# A nanobody at a loop and helix of a transporter substrate-binding protein

This site asks a binder to handle different chemistries side by side: loop backbone that can take hydrogen bonds, aromatic side chains that invite burial, and a helix running from nonpolar residues into acidic ones. It belongs to a transporter substrate-binding domain-containing protein from Enterobacterales. All structures and outcomes here were computed, and none was measured in a laboratory.

Target sequence: LSNPVYLDQLAVASIEGYDTLDQLKGKKVGTVEGYAWVTQMENELEGSTTYPSSLNLAQDIQSKRIDAGLEGYGAAVVLNKNSNVKVRLLKADPR

Starting nanobody: QVQLVESGGGLVQAGGSLRLSCAVSGRISSTGFLGWFRQAPGKEREFVATISANGRYTFYADSVKGRFTISRDTAKNMVFLQMNSLKIEDTALYYCAVLNRFGFGRLRDEDLYDYWGQGTQVTVSS

Predicted complex (target, then binder):
């Protein structure tokens, strides 16, 4: 059985291995459209991009067109397994 | 505590337009969302559109993109659904729904939304 807390937690996907909102400030950050955490990007980060799918987002991270993505942890880990994109749980969100 | 009252439903010919309104009582979180779902007889309730509390982010079901527009009046605490180019398959009971917290999940997932109205009927005739 999947663990909803684990699978639904917000993560950062990036080549550099970022895991805080502070590290993402000033970076090109994206997320997949249609998720509620888009407000986190709008509230904390400037200039974000939404993507139609996790695959599209991952491709742009891999090609360095953007610096990071915000995603659900479990899906991001599976999609980026065997790639240069690291997936880290987002630390210490004061909200 | 949030209460929602929909209005603006009715009978309309295919190709016509209708505007739904949802009056929201109570405070909406800055990370919240206000949306519309619909349910046709004998079918599961399905996502239509949602808008962020500040009005900046909108997201639509594929079946309504280009025809429906969601908008928000934050001063009056209202959300609207402008429905153009209506089709017979748009016939349904339309519900206003609110996510009044920071949510983890897909905006199309009705389980993400905490508060629901009683719905307003839209009937599209040929």
């Amino acid at each position: 059985l999947s663990n909803p807390v684990y699978l639904d937690q917000l993560a950062v996907a990036s080549i550099e291995g970022y895991d805080t909102l502070d590290q993402l400030k000033g970076k090109k950050v994206g997320t997949v459209e249609g998720y509620a955490w888009v407000t986190q990007m709008e509230n904390e980060l400037e200039g974000s991009t939404t993507y139609p799918s996790s695959l599209n987002l991952a491709q742009d991270i891999q090609s360095k067109r953007i610096d990071a993505g915000l995603e659900g942890y479990g899906a991001a880990v599976v999609l980026n397994k065997n790639s240069n994109v690291k997936v880290r749980l987002l630390k210490a969100d004061p909200r | 505590q949030v209460q929602l009252v929909e209005s603006g439903g009715g009978l309309v010919q295919a190709g016509g337009s209708l505007r739904l309104s949802c009056a929201v009582s109570g405070r909406i979180s800055s990370t919240g969302f206000l949306g519309w779902f619909r349910q046709a007889p004998g079918k599961e309730r399905e996502f239509v559109a949602t808008i962020s509390a500040n009005g900046r982010y909108t997201f639509y079901a594929d079946s309504v993109k280009g025809r429906f527009t969601i908008s928000r009046d934050t001063a009056k605490n209202m959300v609207f659904l402008q429905m153009n180019s209506l089709k017979i398959e748009d016939t349904a009971l339309y519900y206003c729904a609110v996510l009044n917290r920071f949510g983890f999940g897909r905006l199309r997932d009705e389980d993400l939304y905490d508060y629901w109205g009683q719905g307003t009927q839209v009937t599209v005739s040929s």

Numbering is sequential along each chain rather than by antibody convention, and residues are the binder's unless assigned to the target.

At the start, Phe33 in CDR1 lay against target Ala36, Val38 and Thr39 in the helix. In CDR2, Tyr57 hydrogen-bonded to the backbone of target Gly34, and Phe59 covered the same loop. CDR3 set Phe102 and Phe104 against target Trp37, while Gly105 and Leu107 made backbone-to-backbone hydrogen bonds with target Ala36 and Gly34, respectively. This design was the first baseline, the running best from which variants were made and against which they were judged.

## The target loop and the start of the helix

Phe59 to Arg, with Gly103 to Lys, gave a large predicted loss. The ring had covered target Glu33 and Gly34, whereas arginine retained only the glycine contact and formed no salt bridge. Lys103 merely grazed target Ala36, and Arg106 lost its hydrogen bond to target Tyr35.

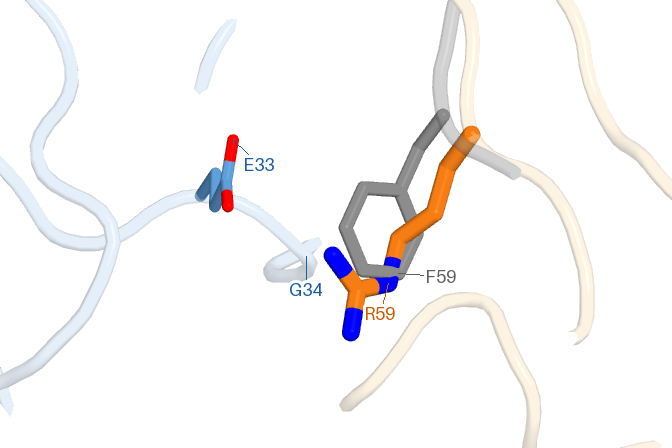
Phe59 to Arg, with the old side chain gray, the new one orange, and target Glu33 and Gly34 blue. In every panel, a dashed line is a polar contact in that particular model; the text follows the consensus of the predictions, so the two can differ.

Changing both Phe59 and Leu107 to Trp also brought a large predicted loss. Both had rested against target Gly34, and the variant could not be placed reliably. The bulkier rings may have crowded this loop.

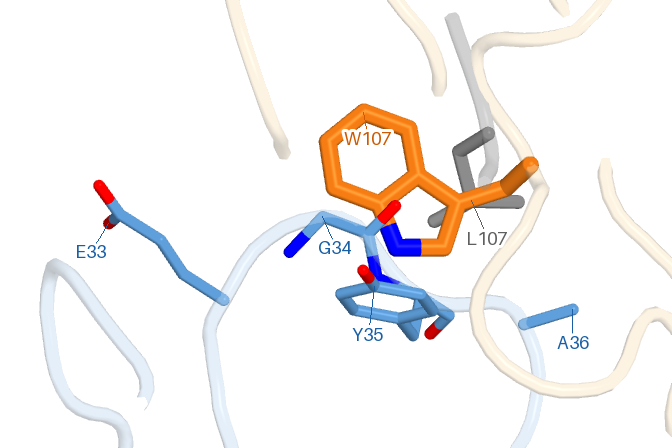
Leu107 to Trp, laid onto the earlier pose beside target Glu33 through Ala36.

With Phe33 to Arg and Phe59 to Thr, the predicted loss was again large. No dependable binding geometry emerged, plausibly because polar side chains replaced the aromatic cover on both helix and loop.

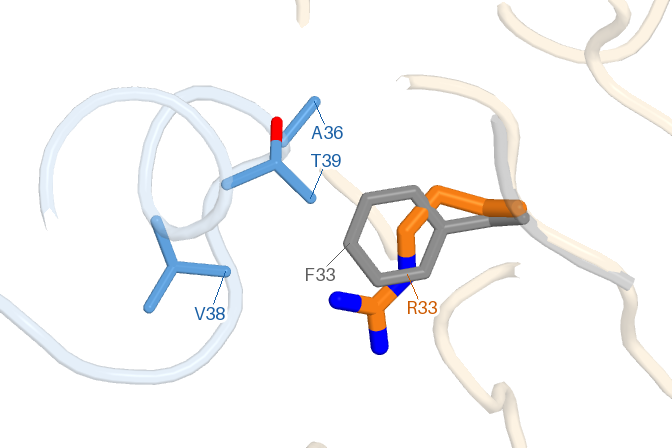
Phe33 to Arg, laid onto the earlier pose beside target Ala36, Val38 and Thr39.

## The helix face and the CDR3 backbone

Thr31 to Ser, with Asn54 to Ser, produced a predicted gain. Thr31 had only brushed the helix, but Ser31 made a backbone hydrogen bond to target Thr39. Ser54 hydrogen-bonded to target Glu42, where asparagine had lacked a steady partner. Smaller polar residues may have fitted the helix more closely, and both were carried into the baseline.

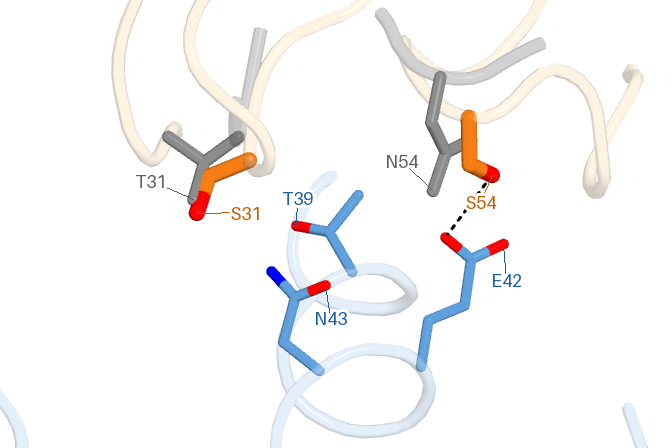
Thr31 to Ser and Asn54 to Ser, with target Thr39, Glu42 and Asn43.

Phe104 to Tyr and Gly105 to Ala caused a large predicted loss and left the pose uncertain. Phe104 had by now been touching target Asp8, Gln9, Leu10 and Trp37. Either the added hydroxyl disturbed that fit or, perhaps, the methyl at 105 hindered backbone pairing with target Ala36; the cause remained unresolved.

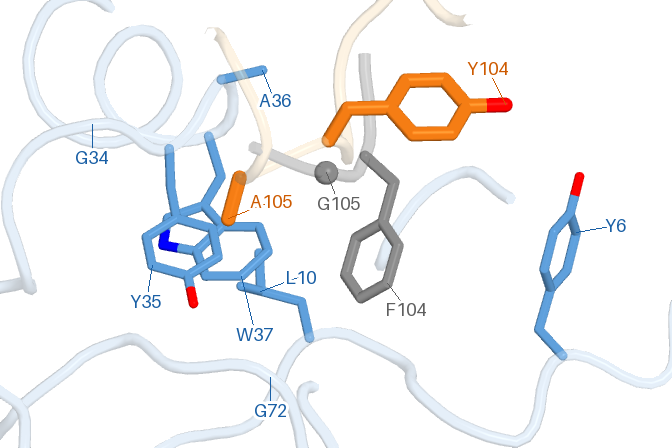
Phe104 to Tyr and Gly105 to Ala, laid onto the earlier pose near target Leu10, Ala36 and Trp37.

Ser30 to Lys, with Ser52 to Ile, yielded a predicted gain. Both serines had scarcely reached the helix. Lys30 made a salt bridge with target Glu44 and a backbone hydrogen bond to target Asn43, while Ile52 settled against target Thr39 and Glu42. Tyr57 also reached target Glu42. Charge pairing and fuller packing apparently outweighed losing the Ser31 and Ser54 hydrogen bonds, and this variant became the baseline.

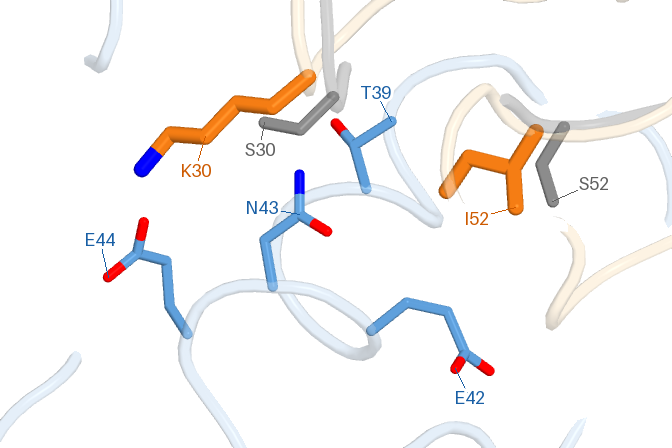
Ser52 to Ile and Ser30 to Lys, with target Thr39, Glu42, Asn43 and Glu44.

Ile52 to Val and Tyr57 to Asp led to a large predicted loss. Valine kept no steady contact, while aspartate gave up the hydrogen bond to target Gly34 and put negative charge near target Glu42. Repulsion may have contributed to the shifted pose, which gained contacts with target Gln40 but broke those of Lys30.

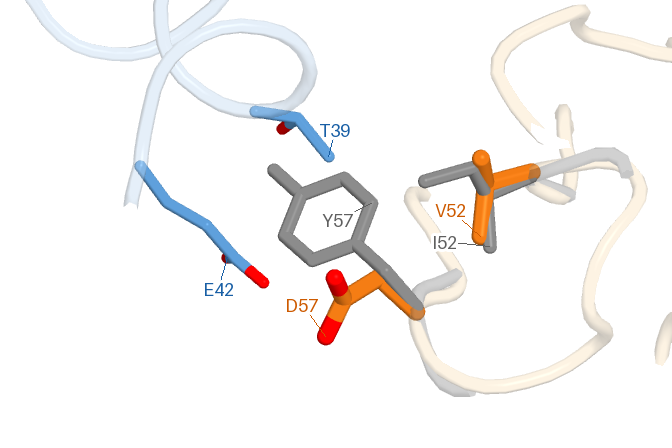
Tyr57 to Asp and Ile52 to Val near target Thr39 and Glu42, with the old binder laid onto the new pose.

For Gly105 to Pro with Arg106 to Lys, the predicted loss was large and the placement unreliable. Proline lacks an amide hydrogen and restricts the backbone, which could spoil pairing with target Ala36. Lysine might also miss arginine's hydrogen bond to target Tyr35.

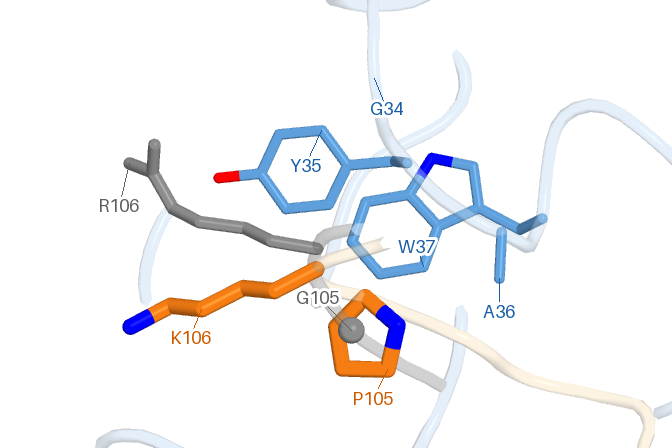
Gly105 to Pro and Arg106 to Lys, laid onto the earlier pose beside target Gly34 through Trp37.

Ile52 to Leu and Gly105 to Phe likewise gave a large predicted loss, without a trustworthy pose. Leucine altered the branching against the helix, and a ring at 105 probably needed more room than the paired backbones allowed.

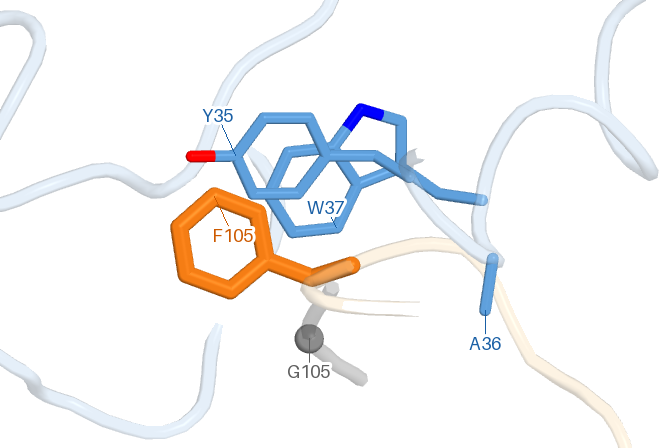
Gly105 to Phe, laid onto the earlier pose beside target Tyr35, Ala36 and Trp37.

Trimming Ile52 to Ala and Phe59 to Ile brought a large predicted loss. Alanine only skimmed target Thr39 and Glu42, isoleucine hardly reached target Gly34, and the Lys30 salt bridge disappeared. The smaller residues seemed to leave the interface underfilled.

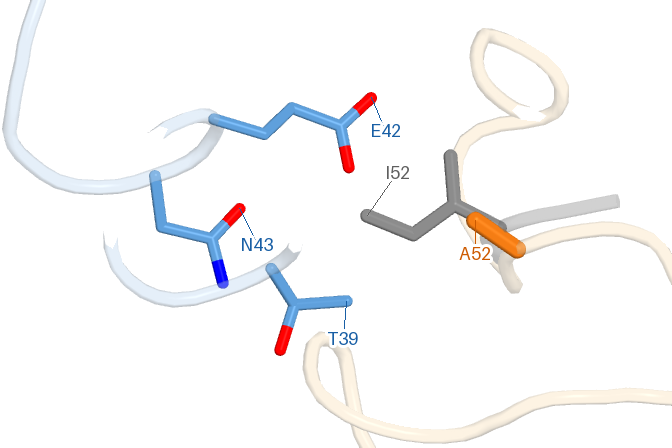
Ile52 to Ala, with target Thr39, Glu42 and Asn43.

Gly105 to Arg, with Arg108 to Met, resulted in a large predicted loss and an ill-defined complex. Arg108 had made only glancing contact with target Gly34, so suspicion falls on replacing the backbone-paired glycine, though that edit was not isolated.

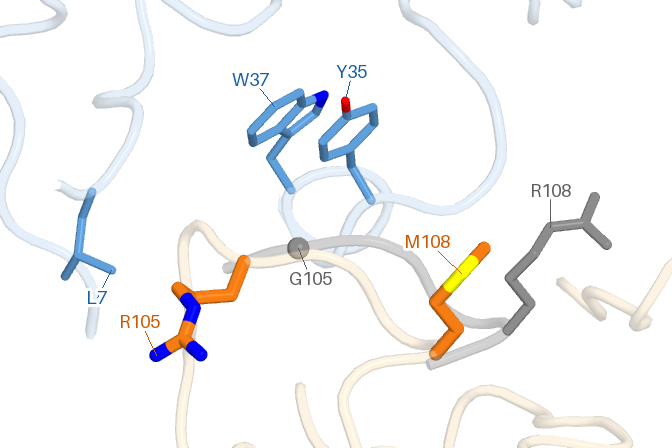
Gly105 to Arg and Arg108 to Met, with target Leu7, Tyr35 and Trp37.

## Around target Tyr35

Phe59 to Lys and Arg106 to Ile produced a large predicted loss. Lysine found no lasting partner despite the acidic target Glu33. Isoleucine still leaned on target Tyr35, but its side chain could not hydrogen-bond. Ser31 and Phe33 picked up target Gln40, while Lys30 lost its helix contacts.

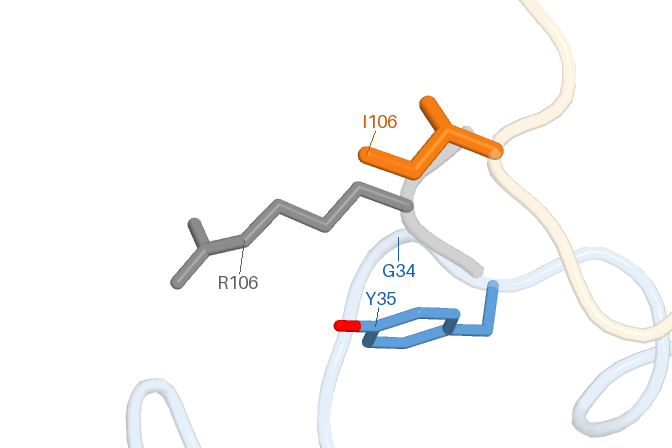
Arg106 to Ile, with target Gly34 and Tyr35.

When Ile52 and Arg106 both became Lys, the predicted loss was large, and no convincing pose remained. Positive charge alone apparently could not substitute for isoleucine's fit against the helix together with arginine's hold on target Tyr35.

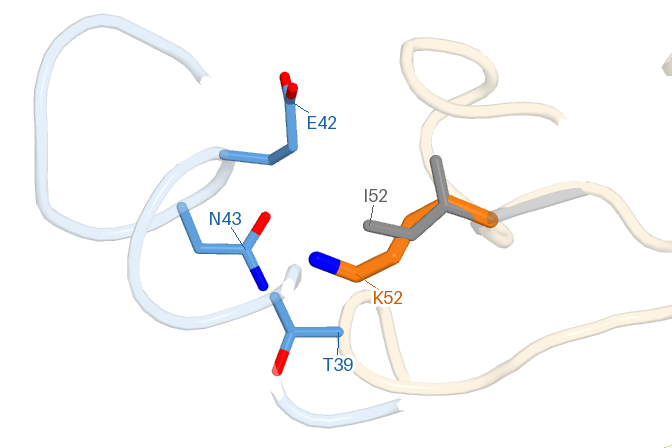
Ile52 to Lys, laid onto the earlier pose beside target Thr39, Glu42 and Asn43.

Phe59 to Val, with Arg106 to Gly, gave another large predicted loss. These edits removed side chains that had covered target Glu33 through Tyr35, which may explain why the binder's position became uncertain.

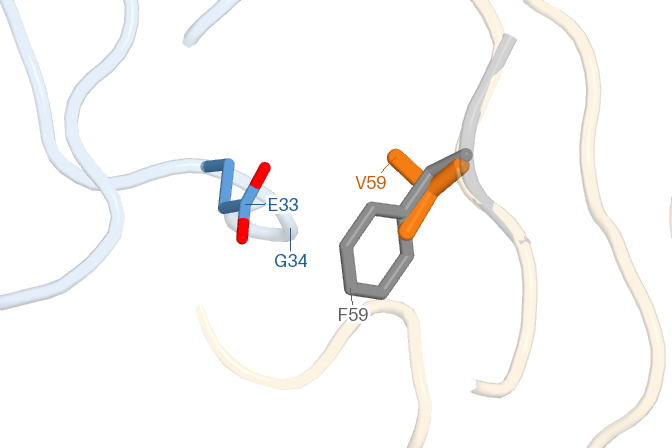
Phe59 to Val, laid onto the earlier pose beside target Glu33 and Gly34.

Phe104 to Tyr and Arg106 to Pro brought a predicted loss, clear but smaller than the preceding ones. Tyrosine preserved the ring's contacts and added a hydrogen bond to the backbone of target Gln9. Proline touched target Tyr35 without hydrogen-bonding, and Arg56 lost its salt bridge with target Glu42. Since Tyr104 fitted here, Ala105 looks the likelier culprit in their earlier pairing.

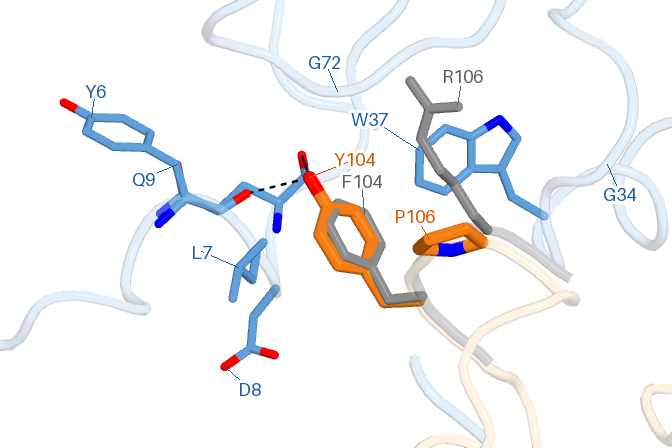
Phe104 to Tyr and Arg106 to Pro, with target Asp8, Gln9, Gly34 and Trp37.

## Around target Trp37 and Gln40

With Phe102 to Ile and Leu112 to Lys came a large predicted loss. Phe102 had lain against target Trp37 and Gln40, but isoleucine only grazed the glutamine. Position 112 lost a marginal contact with target Ala36, and Lys30 let go of the helix. The missing ring probably mattered more than the edit at 112.

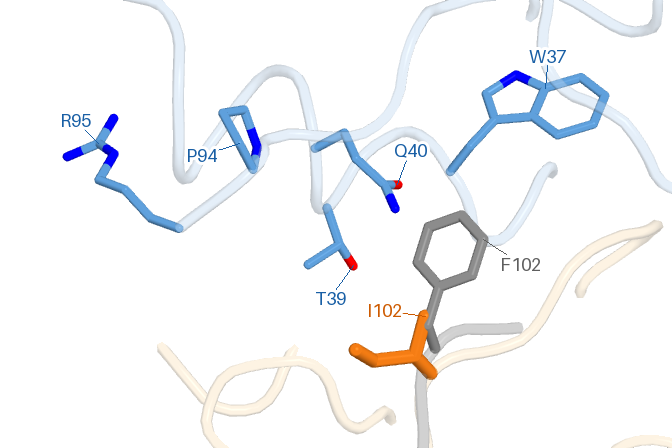
Phe102 to Ile, with target Trp37, Thr39 and Gln40.

Phe59 to Gln and Phe102 to Met caused a large predicted loss, leaving no reliable placement. Flexible chains were presumably poor substitutes for flat rings against target Gly34 and Trp37.

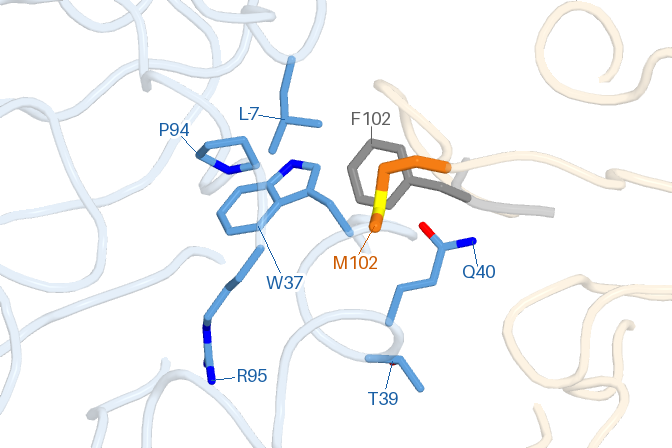
Phe102 to Met, with target Leu7, Trp37 and Gln40.

For Phe59 to Leu with Gly103 to Leu, the predicted loss was large as well. With the pose unresolved, contacts could not distinguish thinner cover on the target loop from crowding near target Ala36 and Trp37, which Gly103 had just brushed.

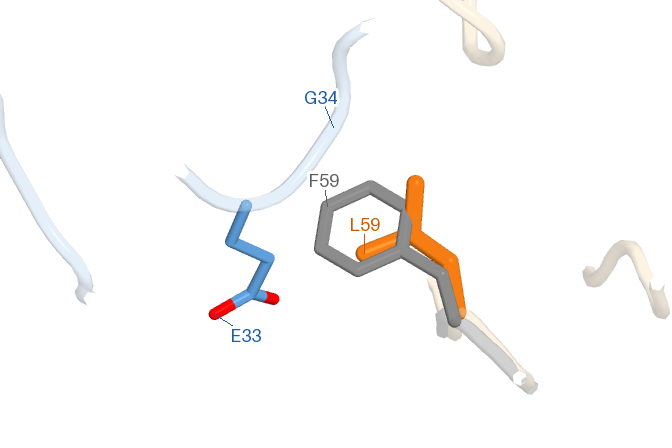
Phe59 to Leu, with target Glu33 and Gly34.

Ser31 to Glu and Phe33 to Leu gave a large predicted loss. Leucine kept the ring's contact with target Ala36 but lost target Val38 and Thr39. The pose shifted, and Glu31 engaged target Gln40, while Lys30 lost its partners and Ile52 left target Glu42. The new contacts apparently did not compensate.

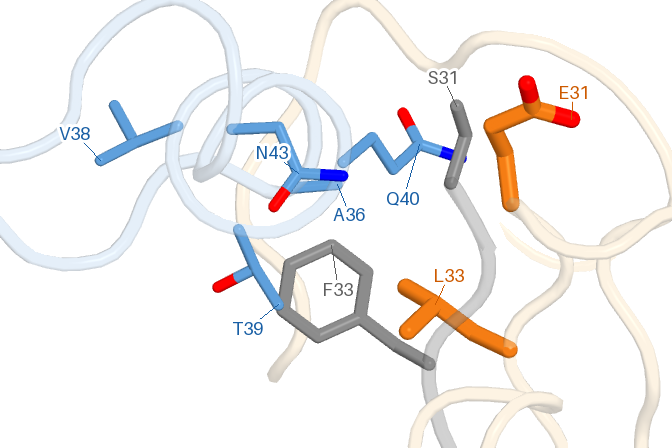
Phe33 to Leu and Ser31 to Glu, with target Ala36, Val38, Thr39 and Gln40.

## The whole interface

The best design carried Ser30 to Lys, Thr31 to Ser, Ser52 to Ile and Asn54 to Ser. It showed a large predicted gain over the start, with a confidently modelled interface.

Final nanobody: QVQLVESGGGLVQAGGSLRLSCAVSGRISKSGFLGWFRQAPGKEREFVATIIASGRYTFYADSVKGRFTISRDTAKNMVFLQMNSLKIEDTALYYCAVLNRFGFGRLRDEDLYDYWGQGTQVTVSS

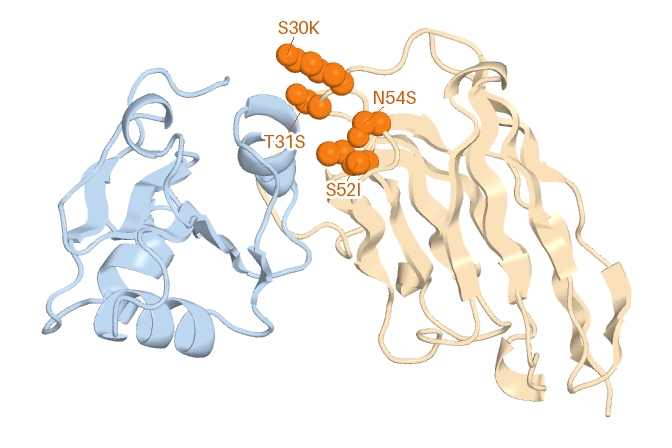
The final complex, with the target pale blue, the binder pale orange and side chains that differ from the start as orange spheres.

The predictions favor a CDR3 that pairs its backbone with target Gly34 and Ala36, using Leu107 and Gly105, with Arg106 hydrogen-bonding to target Tyr35. Around it they favor aromatic rings: Phe33 on the helix, Tyr57 and Phe59 at the loop, and Phe102 and Phe104 against target Trp37. Toward the helix's acidic end, they favor isoleucine's branched bulk at 52 and positive charges at 30 and 56, facing target Glu44 and Glu42, with small serines at 31 and 54.

Because edits came in pairs, these individual preferences remain inferences. The predictions argue against adding a side chain at 105, replacing Phe59 or Arg106, removing the other rings, or placing an acid near target Glu42.